Engineer: The target is a bacterial VapC family toxin from a type II toxin-antitoxin system. Its site is mostly helical, with adjoining loops and a little strand.

Target sequence: MKEYLLDTHTFLWSVSEPSKLSEKASEIIRDVSNVLYLSSASVWEIVIKHSLNRLEKTRHIEDIREFINDCIVQLQVTPLAITVADVLELSKLPYIHKDPFDRILVAQARVHDLTIITKDSSISRYKVRMVW

Starting nanobody: QVQLVESGGGLVQAGGSLRLSCAASERTFSYNPMGWFRQAPGKEREFVAAITYVLSITDYADSVKGRFTISRDNNKNTISLQMNSLKPEDTAVYYCAAFPLRYFDVTESSVDHWGQGTQVTVSS

Backbone model:
Amino acid sequence: MKEYLLDTHTFLWSVSEPSKLSEKASEIIRDVSNVLYLSSASVWEIVIKHSLNRLEKTRHIEDIREFINDCIVQLQVTPLAITVADVLELSKLPYIHKDPFDRILVAQARVHDLTIITKDSSISRYKVRMVW
Amino acid sequence: QVQLVESGGGLVQAGGSLRLSCAASERTFSYNPMGWFRQAPGKEREFVAAITYVLSITDYADSVKGRFTISRDNNKNTISLQMNSLKPEDTAVYYCAAFPLRYFDVTESSVDHWGQGTQVTVSS
């Protein structure tokens, strides 16, 4: 089983700044035998930050919808919808930090038995598999 | 079967310019990152330039920065390499390359498809 969940930064770096990926993350992403998921939560985070002009590398994008769709195709990611079951898993997570996007990614990874590709060491404080 | 077809090579005097083109035969490769490599006589093939579909992010070898410009026309499924201020050391066979969809780190070993190559000769 080789199924991974991209965190928001990993997704964006893959298309905009691949040099920021670790050697291991890059290897996993390039291997077409691996299934890569992109959460609706990450898309939501990107859309919000783009609307607020808070994404450095995507600030100049005029059509965020086209950008996201093109990224999904180029990375061959499988969109992962947020379900009620995913959200309810949040009730089992300790309240370690306030970032709701990170918390829902952890919840989804646990529900769907996914490993998160993330540089964010704060994710290691949850009981979830991660790789970098 | 995907085929990459280069054009625009030739002989040019030092300080001159050339524009290389590469067309991909299949639209299914319209999203692939693409680039150029070159091989001079007696040397290993080396990276020249690459461009992504998303954001049209470019990368260049240090030896060509400021002189070469890679561009992409996604409607025609082509890439181009505008080579200005050419030097004799730019003499090489130039190869068009396509990378797998998930590849953004461009190395020779990651190339999925190669073109046949086009000769560029820069005379002094």

Analyst: Every structure and binding outcome we discuss is computed rather than measured. Numbering runs sequentially along each chain, without an antibody scheme.

Engineer: The first round changes the binder's R to N at position 102, in CDR3. What happens?

Analyst: It is predicted to weaken binding greatly. R102 lies against target I29, R30, L36 and L75 and hydrogen bonds to the backbone of D31, N34, L75 and Q76. With asparagine there is no reliable pose, perhaps because it cannot reach those backbone groups.

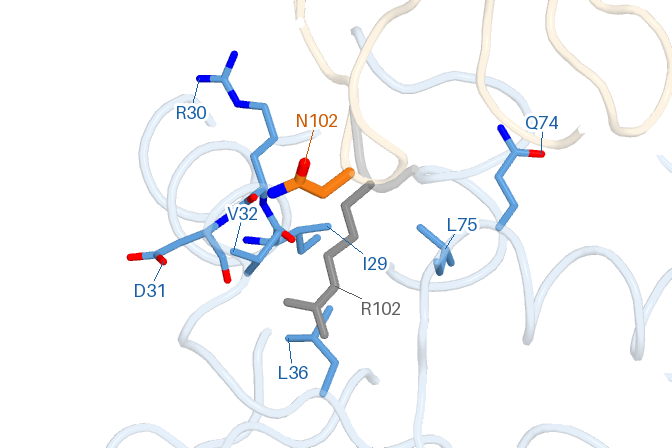
R to N at position 102, overlaid on the earlier pose near target I29, D31 and L75, with the old side chain gray, the new orange and target residues blue. Here and below, any dashes link polar atoms that lie close in one sampled model; the text follows the consensus of the predictions, so the two can differ.

Engineer: And Y to R at position 103, next door?

Analyst: The predicted effect is neutral. Either side chain rests on target R30, though arginine brings like charges together, and binder F104 loses contact with target V15. The working design, our best so far, stays unchanged.

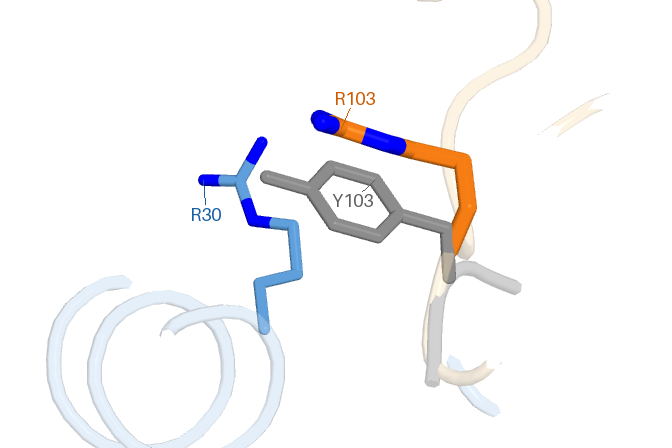
Y to R at position 103, beside target R30.

Engineer: What about R to W at position 102?

Analyst: That is computed to be highly unfavorable. The binder has no dependable placement, and a bulky indole probably cannot reproduce arginine's hydrogen bonds to the target backbone.

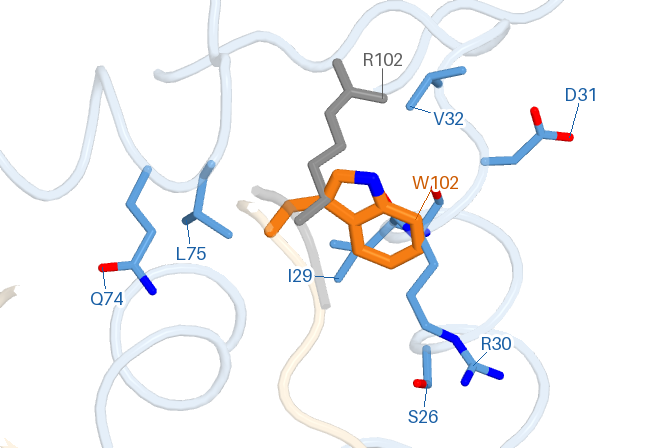
R to W at position 102, overlaid on the earlier pose near target I29, R30 and L75.

Engineer: L to Y at position 101, also in CDR3?

Analyst: It is predicted to impair binding. Leucine sits against target Q76. The larger ring may fit poorly there, but the variant's pose is too uncertain to tell.

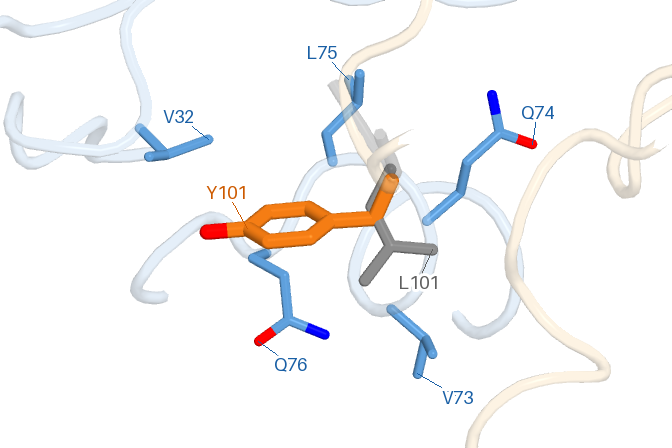
L to Y at position 101, near target V32, Q74 and Q76.

Engineer: How does D to E at position 105 fare?

Analyst: Predicted binding is essentially unchanged. This CDR3 aspartate only grazes target R30, whereas the longer glutamate forms a salt bridge with it. Binder F104 meanwhile loses target V15, and the mutation is not kept.

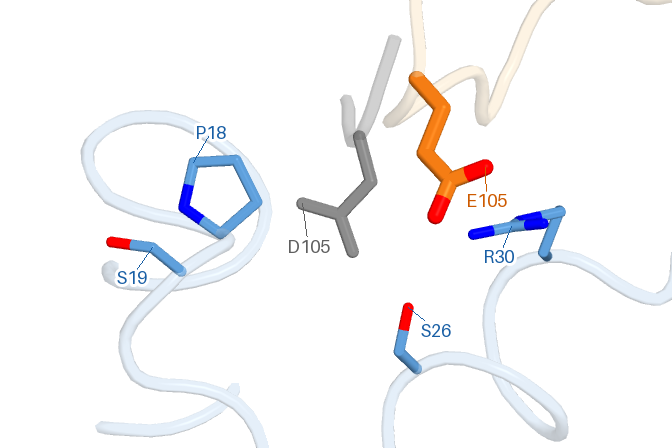
D to E at position 105, near target S26 and R30.

Engineer: In CDR2, T to D at position 52?

Analyst: The predicted effect is strongly negative. Threonine lightly brushes target Q74, and aspartate leaves no trustworthy pose. So faint a contact explains little, though partly burying a charge could be costly.

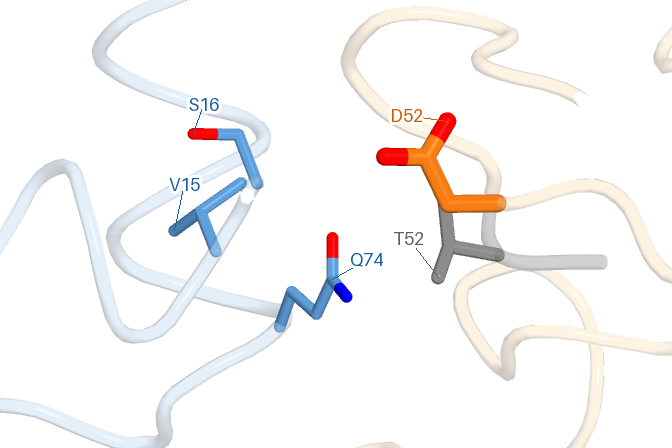
T to D at position 52, near target V15, S16 and Q74.

Engineer: R to F at position 102?

Analyst: It is predicted to impair binding severely. No convincing complex emerges. Phenylalanine's side chain has no hydrogen bond donors, which suggests that packing alone cannot replace arginine.

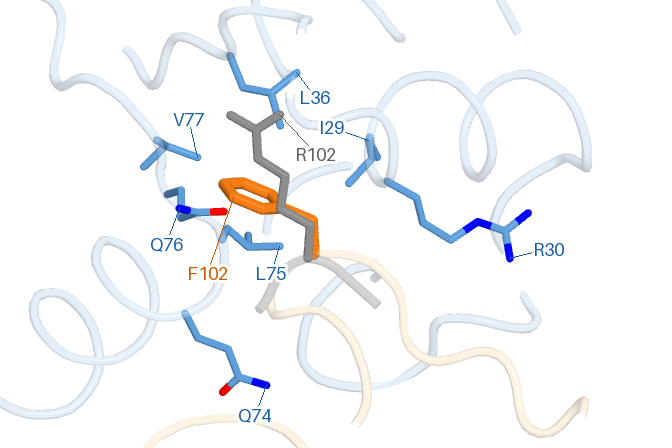
R to F at position 102, overlaid on the earlier pose near target I29, L36 and L75.

Engineer: R to Q at position 102?

Analyst: This is computed to be very unfavorable, with the binding geometry unresolved. Glutamine can donate hydrogen bonds, but it is shorter and neutral, so reach or charge probably matters too.

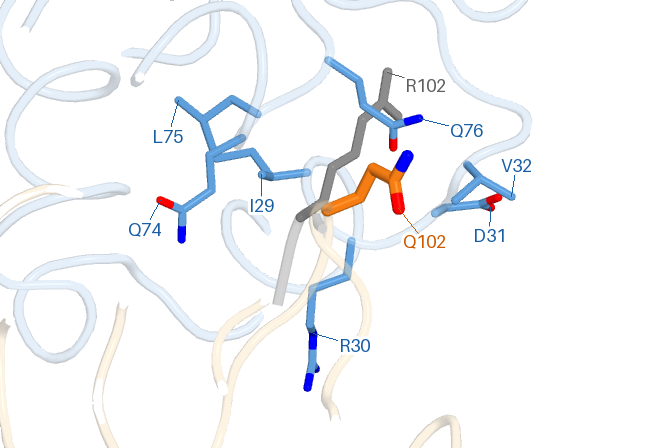
R to Q at position 102, overlaid on the earlier pose near target D31, L75 and Q76.

Engineer: R to Y at position 102?

Analyst: It is predicted to weaken binding sharply, again without a credible pose. A ring tipped with a hydroxyl seems a poor substitute for a guanidinium group that can bridge backbone carbonyls. R102 stays.

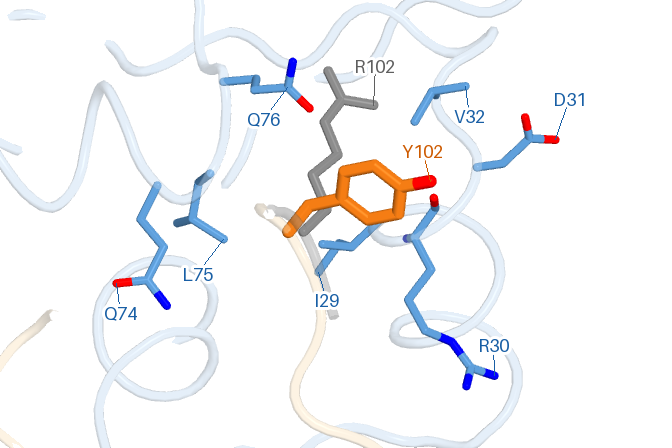
R to Y at position 102, overlaid on the earlier pose near target I29, D31 and Q76.

Engineer: What does Y to R at position 53 do in CDR2?

Analyst: It is predicted to improve binding. Tyrosine simply leans on target D70, while arginine forms a salt bridge with it, the likely source of the gain. Binder R102 also picks up packing with target Q76, while binder F104 loses target V15. The working design now carries R53.

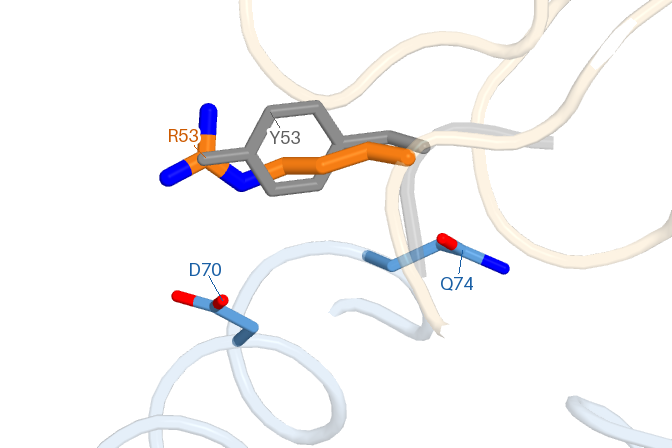
Y to R at position 53, near target D70 and Q74.

Engineer: On that background, Y to L at position 103?

Analyst: This is predicted to strengthen binding greatly. Tyrosine touches only target R30, but leucine nestles among S14, L21, S26, I29 and R30. Its compact, branched shape apparently suits a partly hydrophobic pocket.

Other contacts shift too. Binder I57 meets target S16, and binder V54 loses its backbone hydrogen bond to target Q74. Binder R102 gains a backbone hydrogen bond to Q74, bonds to target Q76's side chain in place of its backbone, and stops packing against target L75. L103 joins the working design.

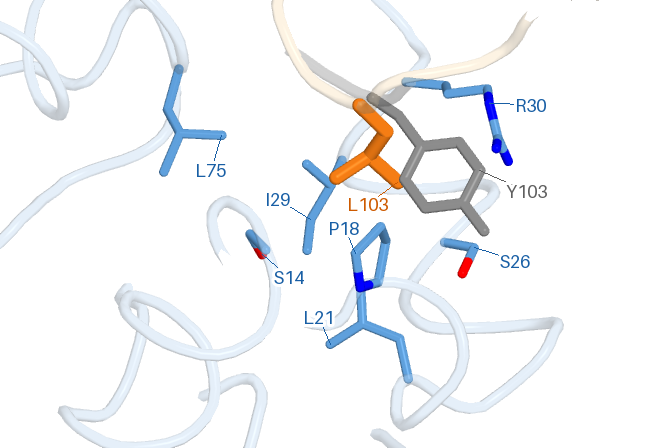
Y to L at position 103, among target S14, L21, S26, I29 and R30.

Engineer: In CDR1, Y to V at position 31?

Analyst: The predicted effect is negative, and large. In the working design, Y31 covers target D70 and V73, while valine reaches only V73. Binder R53 gains a salt bridge to target E66 and binder R102 regains packing with target L75, but these apparently do not make up for losing D70.

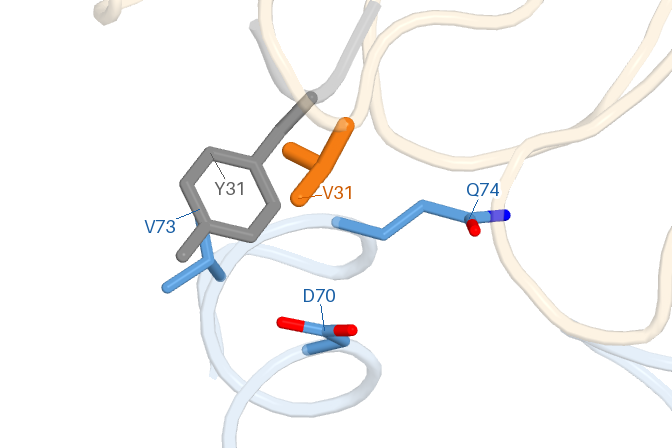
Y to V at position 31, near target D70 and V73.

Engineer: And Y to R at position 31?

Analyst: It is computed to be unfavorable, though less so than valine. Arginine likewise keeps target V73 and loses D70, with the same gains elsewhere. A positive charge near an aspartate does not guarantee a salt bridge, and a ring may fit this surface better.

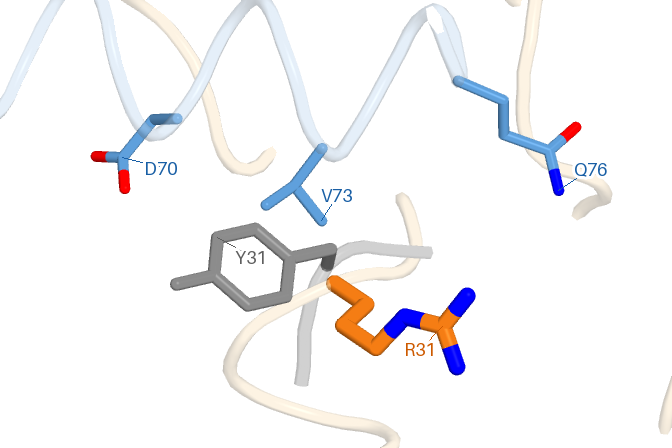
Y to R at position 31, near target D70, V73 and Q76.

Engineer: L to W at position 103?

Analyst: That is predicted to impair binding heavily. Leucine's pocket contacts, including target L21 and I29, vanish, and tryptophan finds no lasting hold, probably because it is too large. Binder R102 largely reverts to its earlier contacts. Leucine stays.

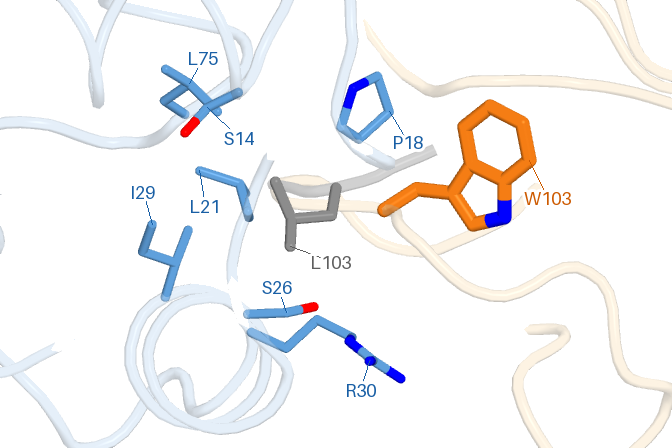
L to W at position 103, near target L21, S26 and I29.

Engineer: What about the round with Y to H at position 31?

Analyst: The predicted effect is positive. Histidine preserves the packing against target D70 and V73 and adds a hydrogen bond to D70. Its smaller ring seems to put a donor where the carboxylate can use it. H31 enters the working design.

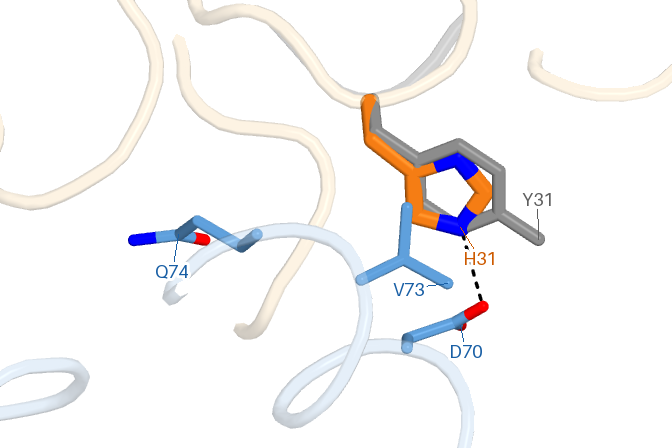
Y to H at position 31, near target D70 and V73.

Engineer: In CDR3, P to R at position 100?

Analyst: It is predicted to weaken binding. Proline has no persistent target contact, and arginine only skims target Q76. Binder N32 and V54 gain contacts with target Q74, and binder R102 with the Q76 backbone, but binder H31 loses target D70 and V73. Proline may hold a loop shape that positions the rest of the interface, and it is retained.

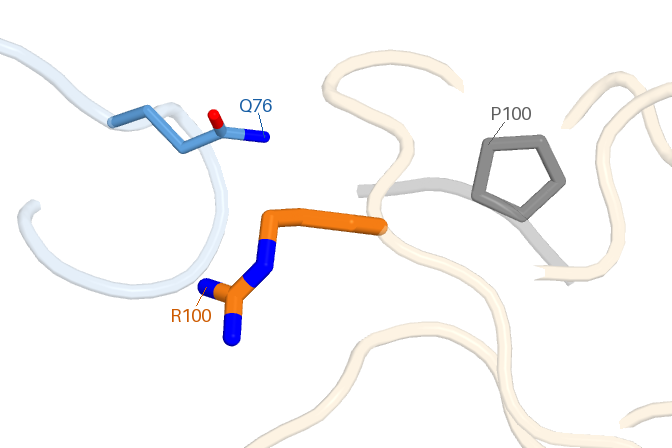
P to R at position 100, near target Q76.

Engineer: F to L at position 99?

Analyst: Computed binding is about the same. Neither side chain steadily engages the target from this CDR3 position, so F99 remains.

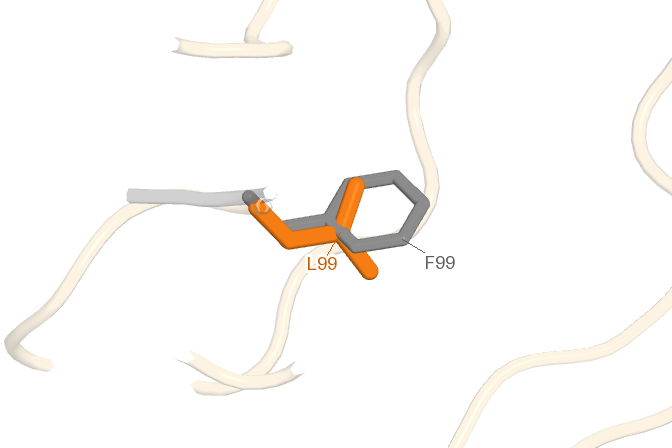
F to L at position 99, with no target residue close enough to draw.

Engineer: Which design is best overall?

Analyst: The one combining Y to H at position 31, Y to R at position 53 and Y to L at position 103. Together these mutations are predicted to improve binding greatly over the start, with a confidently modelled interface.

Final sequence: QVQLVESGGGLVQAGGSLRLSCAASERTFSHNPMGWFRQAPGKEREFVAAITRVLSITDYADSVKGRFTISRDNNKNTISLQMNSLKPEDTAVYYCAAFPLRLFDVTESSVDHWGQGTQVTVSS

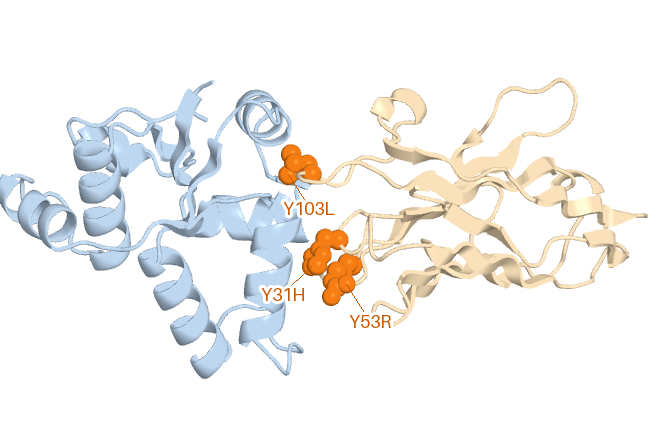
The whole final complex, with the target pale blue, the binder pale orange and side chains that differ from the start as orange spheres.

Engineer: So what does this target want from a binder?

Analyst: In CDR3, the predictions favor arginine at 102, hydrogen bonded to the target backbone at I29, D31, N34 and L75, and a compact hydrophobic leucine at 103, in the pocket by target L21 and I29. Around target D70, they favor arginine at binder position 53 for a salt bridge and histidine at 31 for packing plus a hydrogen bond.

In support, binder V54, L55 and I57 cover the patch around target S16, F67 and C71. Binder L101 rests on target Q74 and Q76, and binder D105 now pairs with target R30.

The predictions argue against replacing binder R102 with amides or aromatics, and against tryptophan at 103, valine or arginine at 31, aspartate at 52, tyrosine at 101 and arginine at 100.